# Fitting an antibody to a Pseudomonas DUF2384 protein

A helical surface that mixes charged and nonpolar side chains poses a double problem. A binder must cover the nonpolar patches closely while offering partners to any charges it takes out of water. Here that surface belongs to a DUF2384 domain-containing protein from Pseudomonas, and the binder is an antibody Fv. All structures and effects described here are computed predictions, plausible but untested by experiment.

Target sequence: MDSKQNHGQESMAVELIQRQAELVFGNKAKADHWLSQPTVEAGDCSRLQMAHSRVGYEAVKAELDRLGHGFAC

Starting design: VH: QVQLVQSGAEVKKPGASVKVSCKASGYTFPRYAINWMRQAPGQGLEWMGWIYPALSATTYADKFQGRVTFTLDTSISTAYMELSRLRSDDTAVYYCARDDDDDGAPSAYWGQGTLVTVSS VL: DVVMTQSPLSLPVTLGQPASISCRSSQSLNNNVPFDQFHWYLQKPGQSPQLLIYLVSNRFSGVPDRFSGSGSGTDFTLKISRVEAEDVGVYYCMQALGATDTFGQGTKLEIK

Structure prediction before any mutation:
Amino acid sequence: MDSKQNHGQESMAVELIQRQAELVFGNKAKADHWLSQPTVEAGDCSRLQMAHSRVGYEAVKAELDRLGHGFAC
Amino acid sequence: QVQLVQSGAEVKKPGASVKVSCKASGYTFPRYAINWMRQAPGQGLEWMGWIYPALSATTYADKFQGRVTFTLDTSISTAYMELSRLRSDDTAVYYCARDDDDDGAPSAYWGQGTLVTVSS
Amino acid sequence: DVVMTQSPLSLPVTLGQPASISCRSSQSLNNNVPFDQFHWYLQKPGQSPQLLIYLVSNRFSGVPDRFSGSGSGTDFTLKISRVEAEDVGVYYCMQALGATDTFGQGTKLEIK
């Protein structure tokens, strides 16, 4: 029982974030680049790394939601 | 070993503010969210929100929106919860708790609690 | 907001006997969420709460194997196969759907 039960859920979370970023930026390469950039506040962790946890996923998703609304407005 | 050590008990008058500290050790502080909960005497647990240091992201429970603020001092690995315009029904023990993101376990490691008493 | 309803709220048990606590959510915790969002906590008398079961059924570090969790959707159950004196306290379920968390009202387990 040492393997995390949520391993498949973590892969799904990352995939959902990647898909959302592709919609926001309109381009897979741009989305992948943005997700892989280190962030100063995160001690050089990328958003993609953060998305492996629930709170990280929710924070990145909220950021993408804001970017999507800003572009639409 | 993950440890969260909170500031000491406080007595406040209605209308004042309180700021509770939560000093973290035994891990890389920016990597993990800090949750805040409270528990009124004889009552159940109530989630107040979380702060994710990595993105300076916060979420507050609707009940506390506009009265609570979570802040950080990353240089000393400390999270703060400030609750303003205190009322007598804010009397509670306040807890900080760190997620264990590696296991997907929210609020896995808890501080010892801080009693805040609001009385006229 | 998601409401978590525990049953029973008071649970007197005889030492060595099994115990079962139910938690029901007002919304399904499985749909369109990348992380399993249901957990159990124990608050022993005079102590801070401690994580007991995460992601429905995983025992947190140091939790004895007499504790087990199960459930899906809206209905979740914590079982103790043989209650010991150290199991006394208040048990809370918690949902973590999306960005917000909600605790149940608690179940006080007592030795009768």

The prefixes H: and L: mark the binder's heavy and light chains, and unprefixed residues belong to the target. Numbering runs sequentially along each chain. Each variant is built on and compared with the reference, the best design so far. The first reference is the starting design, which has no reliable placement on the target and so no contacts we can trust.

## 1. H:Tyr52Trp/H:Leu55Lys/H:Asp102Tyr

This variant enlarges a ring and adds a positive charge in CDR-H2, and trades an acid for a ring in CDR-H3. Together the mutations are expected to lower affinity for the target. The placement remains uncertain, so no contact explains the loss, and the starting design stays the reference.

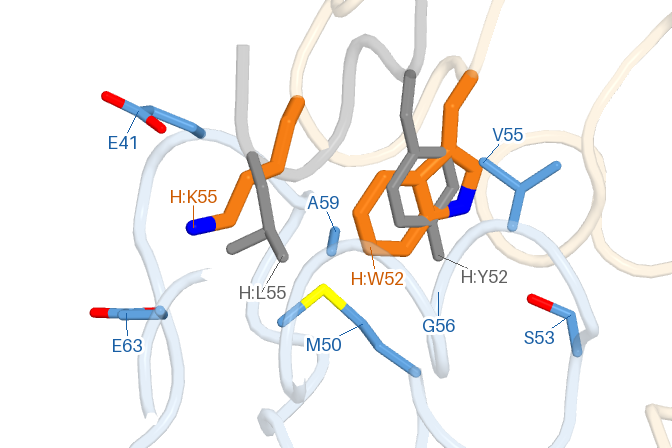
H:Tyr52Trp/H:Leu55Lys, with old side chains in gray, new ones in orange, and target residues including Met50, Val55 and Ala59 in blue. These views use one predicted model apiece and draw its polar contacts as dashes; some don't hold up in repeat predictions, and the text doesn't count them.

## 2. H:Trp50Pro

A large aromatic residue at the start of CDR-H2 becomes proline. The predicted direction for binding is downward. Proline removes both the indole surface and a backbone hydrogen-bond donor, which may disturb the loop's base, although there is no dependable complex to check this against.

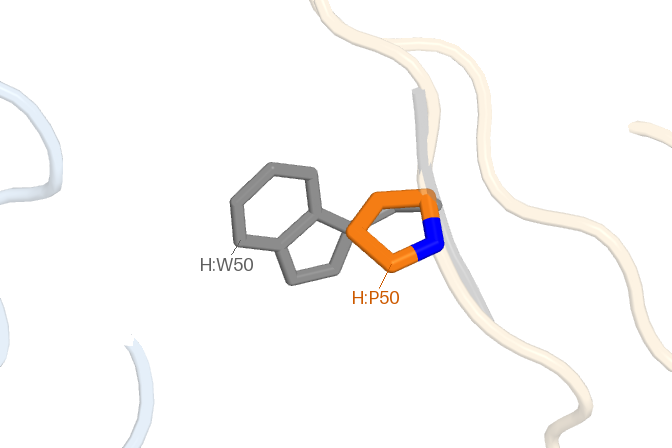
H:Trp50Pro, with the old binder laid onto the new pose and no target residue near enough to draw.

## 3. H:Ala33Ser/H:Asp99Gly/L:Phe35Ile

The binder gains a hydroxyl in CDR-H1, loses an acid in CDR-H3 and exchanges a ring for a branched side chain in CDR-L1. Its modelled grip on the target loosens. With the complex still undefined, the loss cannot be traced to any one mutation.

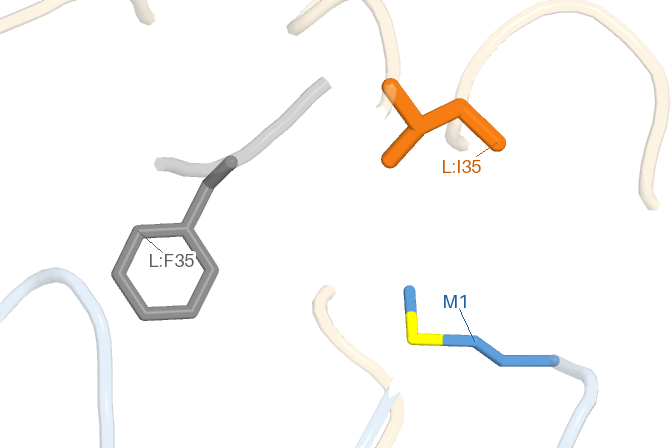
L:Phe35Ile and target Met1, with the old binder laid onto the new pose.

## 4. H:Pro30Asn/H:Asp102Gly/L:Asp101Arg

The heavy-chain mutations give CDR-H1 and CDR-H3 more backbone freedom, while the light-chain mutation reverses a charge in CDR-L3. The set is expected to reduce affinity. Floppier loops or a more positive surface could be responsible, but the structures are too uncertain to say.

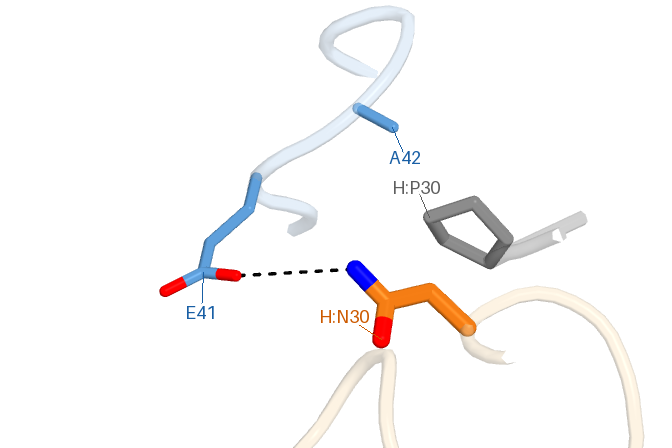
H:Pro30Asn beside target Glu41 and Ala42.

## 5. H:Ala33Val/H:Ser56Arg/L:Phe35Gln

Here CDR-H1 gains bulk, CDR-H2 gains a long cation, and a CDR-L1 ring becomes a polar amide. Predicted binding moves downward, with no trustworthy contacts to explain it. Variant 3 also removes L:Phe35, which suggests that the ring is useful, though neither variant isolates it.

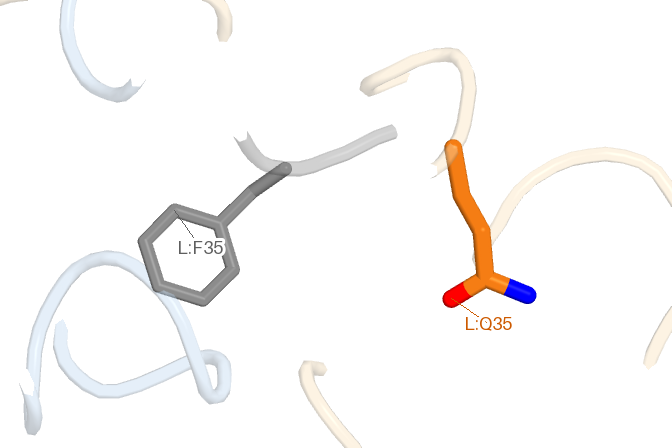
L:Phe35Gln, with the old binder superimposed on the new pose and no target residue within drawing range.

## 6. L:Ala96Leu/L:Asp101Gln

The binder is altered in CDR-L3 by enlarging an alanine and replacing an acid with a neutral amide. Its predicted grip stays about as it was. The antibody still finds no definite placement, and neither mutation is kept.

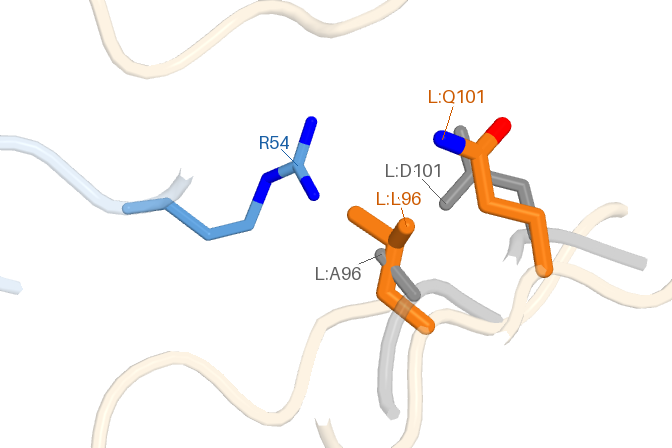
L:Ala96Leu/L:Asp101Gln with target Arg54.

## 7. H:Ala54Trp

A methyl group in CDR-H2 gives way to a bulky indole. This mutation is expected to lower affinity. The position may lack room for tryptophan, but that remains a guess without a settled complex.

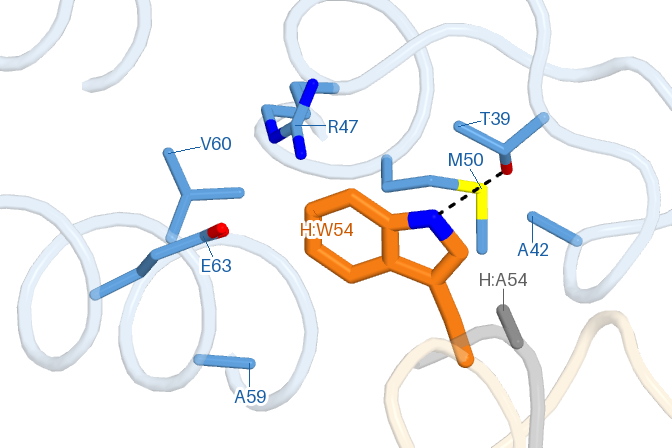
H:Ala54Trp among target residues including Arg47, Met50, Val60 and Glu63.

## 8. L:Gln37Glu/L:Ala96Gly

An amide in CDR-L1 becomes an acid of similar size, and CDR-L3 loses a methyl group. The predicted direction for binding is upward, and this variant becomes the reference.

The antibody now has a placement from which contacts can be read, yet neither new residue touches the target consistently. The benefit may be indirect, through longer-range electrostatics or loop shape, and the credit belongs to the pair.

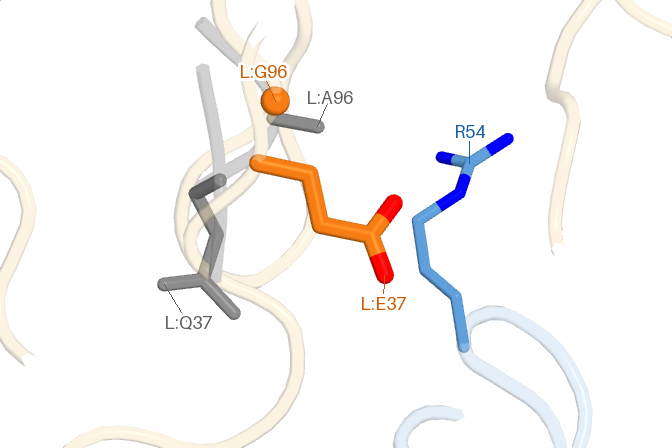
L:Gln37Glu/L:Ala96Gly with target Arg54.

## 9. H:Trp50Thr/H:Asp101Gln

In the reference, H:Trp50 of CDR-H2 rests against Val55 and Glu58, and H:Asp101 of CDR-H3 lies against Ser53. The variant shrinks the first and neutralizes the second. Its modelled grip loosens greatly, and both mutations are dropped.

The defined placement is lost. Threonine probably cannot cover Val55 as an indole does, a reading consistent with variant 2, but removing the aspartate may contribute too.

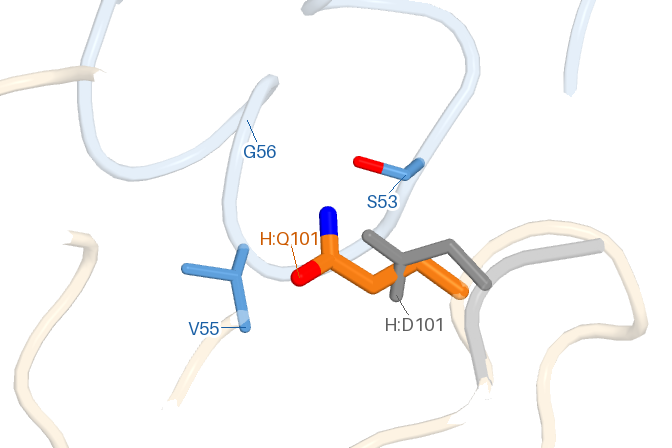
H:Asp101Gln near target Ser53, Val55 and Gly56, with the variant laid onto the earlier design's pose.

## 10. L:Asp101Glu

L:Asp101 in CDR-L3 forms a salt bridge with Arg54, and glutamate carries the same charge one methylene farther out. The mutation is expected to raise affinity, and it is carried forward.

The salt bridge persists. Nearby, L:Ala99 gains a backbone hydrogen bond to Arg54 and a contact with Val55, while H:Trp50 loses touch with Glu58. The longer side chain probably preserves the ion pair while letting the loop settle more favorably.

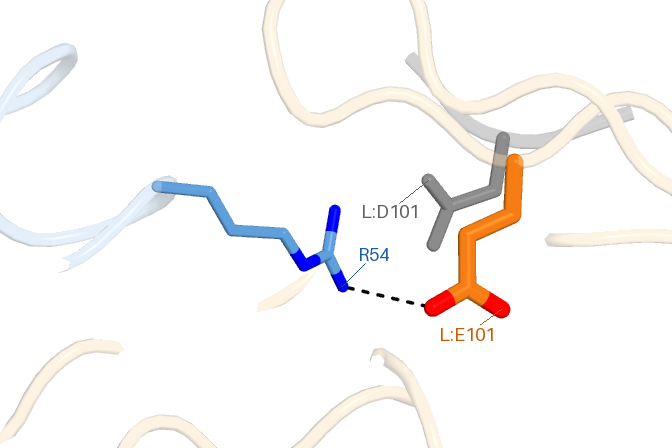
L:Asp101Glu beside target Arg54.

## 11. H:Ser56Gly/L:Asn31Glu

H:Ser56 in CDR-H2 makes no lasting target contact, and L:Asn31 in CDR-L1 only grazes Met12. With glycine and glutamate in their places, predicted binding moves upward, giving a new reference.

H:Gly56 also stays out of steady contact, L:Glu31 brushes Gln9 and Met12, and L:Glu101 now lies against Arg54 as well as pairing with its charge. A closer fit around that arginine may explain the gain, but we cannot tell which mutation produces it.

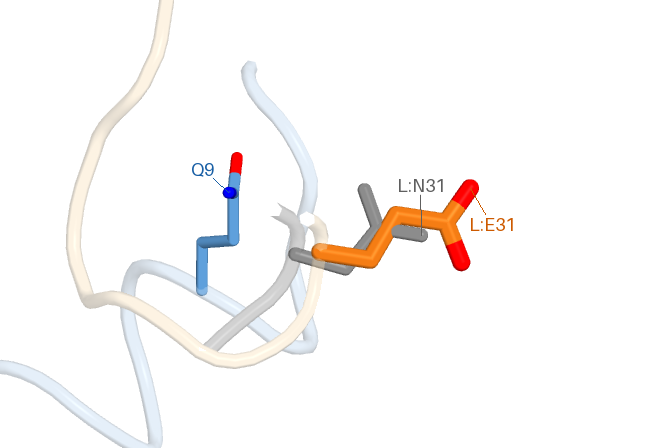
L:Asn31Glu near target Gln9, with the old binder laid onto the new pose.

## 12. L:Asp36Val

L:Asp36 in CDR-L1 has only glancing contact with Gln9. The binder is altered by putting a nonpolar, branched valine there. Its predicted grip loosens sharply, and the reference stands.

The complex becomes uncertain again, which so faint a contact hardly explains. In this sequence background, valine may upset the conformation of the loop.

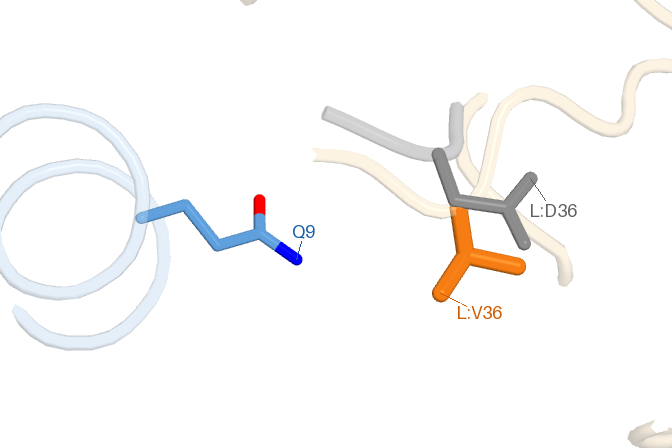
L:Asp36Val beside target Gln9.

## 13. H:Pro30His/L:Phe35Tyr

H:Pro30 in CDR-H1 touches Glu41, while L:Phe35 nestles among Glu10, Ala13, His52, Ser53, Arg54 and Tyr57. Substituting histidine and tyrosine is expected to leave affinity roughly intact, so neither is adopted.

H:His30 meets Ala42 instead, and H:Arg31 loses contact with Cys45. L:Tyr35 retains most of the ring's packing, adds contact and a backbone hydrogen bond with Gln9, and hydrogen-bonds to the backbone of Ala51, His52 and Ser53. These bonds may only repay the cost of taking a hydroxyl out of water, or the heavy-chain change may cancel a gain.

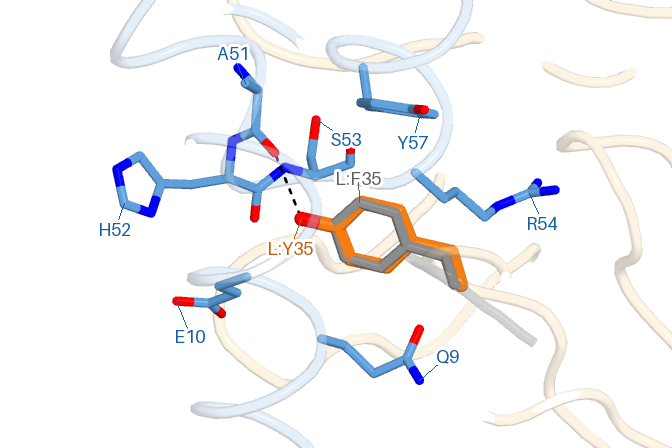
L:Phe35Tyr among target residues including Gln9, Ala51, His52, Ser53 and Tyr57.

## 14. H:Asp103Glu/L:Asp36Val/L:Phe38Tyr

This variant lengthens an acid in CDR-H3 and gives CDR-L1 a valine and an extra hydroxyl. Of the old residues, L:Asp36 skims Gln9, while H:Asp103 and L:Phe38 have no persistent target contact. The predicted direction for binding is upward, and all three mutations enter the reference.

L:Val36 makes a backbone hydrogen bond to Gln9, whereas H:Glu103 and L:Tyr38 do not steadily engage the target. The valine that is so costly alone in variant 12 thus belongs to an improved combination. One or both companions may support a loop shape that accommodates it, though their roles are not separated.

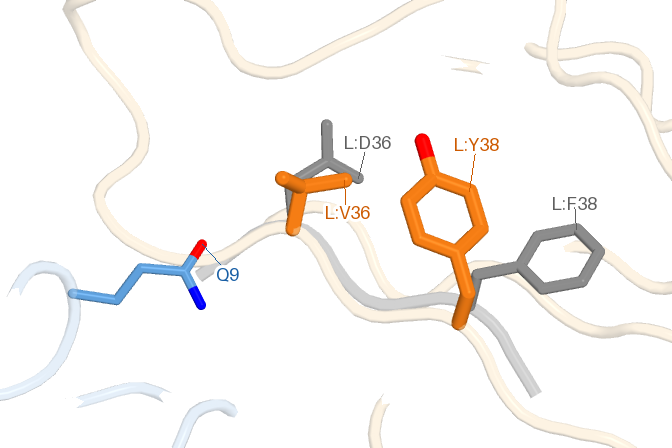
L:Asp36Val/L:Phe38Tyr with target Gln9.

## 15. H:Ala105Thr

H:Ala105 in CDR-H3, which has no regular contact with the target, becomes a larger, polar threonine. The binder's modelled grip stays much as it was, and alanine is retained. Threonine finds no target partner either, which probably explains the indifference.

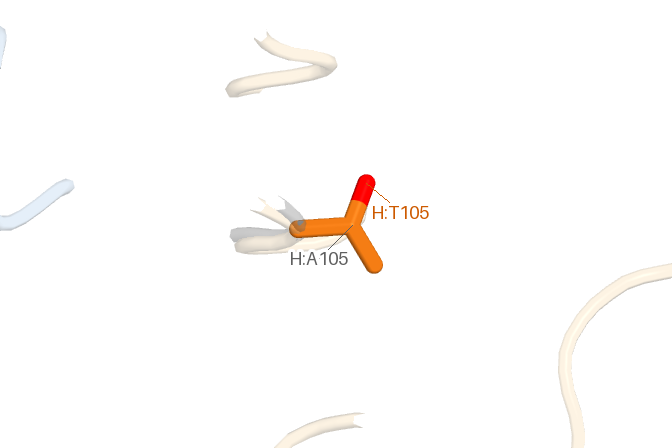
H:Ala105Thr, with no target residue close enough to show.

## 16. H:Asp102Ser/L:Phe60Tyr

Neither H:Asp102 in CDR-H3 nor L:Phe60 in CDR-L2 holds a target contact, and both become hydroxyl-bearing residues. The pair is expected to leave affinity about the same, so the reference is unchanged. The new residues also lack stable contacts, and an added contact between H:Leu55 and Arg47 brings no evident net benefit.

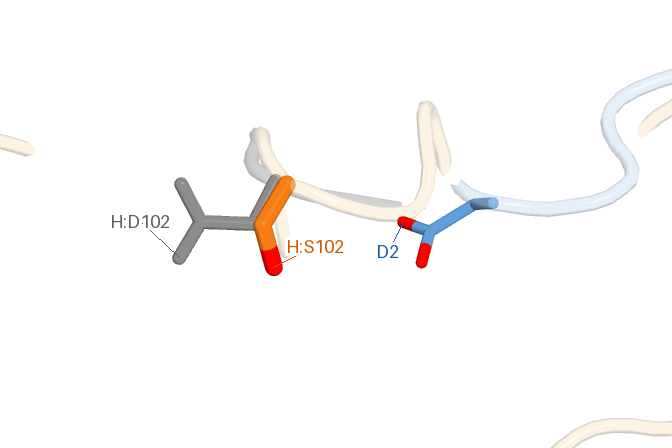
H:Asp102Ser with target Asp2.

## What the target asks of a binder

The best design overall is variant 14, which is predicted to bind far better than the start and has a confidently modelled interface. It carries H:Ser56Gly/H:Asp103Glu and L:Asn31Glu/L:Asp36Val/L:Gln37Glu/L:Phe38Tyr/L:Ala96Gly/L:Asp101Glu.

Final design: VH: QVQLVQSGAEVKKPGASVKVSCKASGYTFPRYAINWMRQAPGQGLEWMGWIYPALGATTYADKFQGRVTFTLDTSISTAYMELSRLRSDDTAVYYCARDDDDEGAPSAYWGQGTLVTVSS VL: DVVMTQSPLSLPVTLGQPASISCRSSQSLNENVPFVEYHWYLQKPGQSPQLLIYLVSNRFSGVPDRFSGSGSGTDFTLKISRVEAEDVGVYYCMQGLGATETFGQGTKLEIK

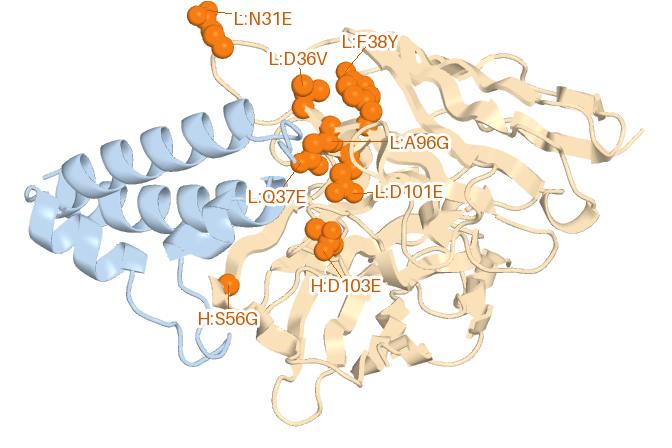
The whole final complex, with the target in pale blue, the binder in pale orange and side chains that differ from the start as orange spheres.

The predictions favor acidic partners for the target's Arg54. In the final complex, L:Glu37 and L:Glu101 form salt bridges with it, and the backbone of L:Gly98 adds a hydrogen bond. Reach appears to matter, since L:Glu101 outperforms aspartate in a direct comparison.

They also favor aromatic and nonpolar cover around that charge. L:Phe35 lies against Ala13, Arg54, Tyr57 and their neighbors, while L:Pro34 meets Met12, Ala13, Leu16 and Tyr57. H:Trp50, H:Tyr52 and H:Leu55 together cover the patch containing Met50, Val55, Ala59 and Val60. Hydrogen bonds complete the fit, linking H:Asp101 to Ser53, L:Asn58 to Gln5 and the L:Val36 backbone to Gln9.

The predictions argue against replacing H:Trp50, putting tryptophan in place of H:Ala54, or introducing L:Asp36Val alone. Variants that remove the ring of L:Phe35 or add lysine or arginine also fare worse, although those changes always come with other mutations and in uncertain complexes. Extra contacts do not guarantee better predicted binding, so the results favor judging each mutation together with the sequence around it.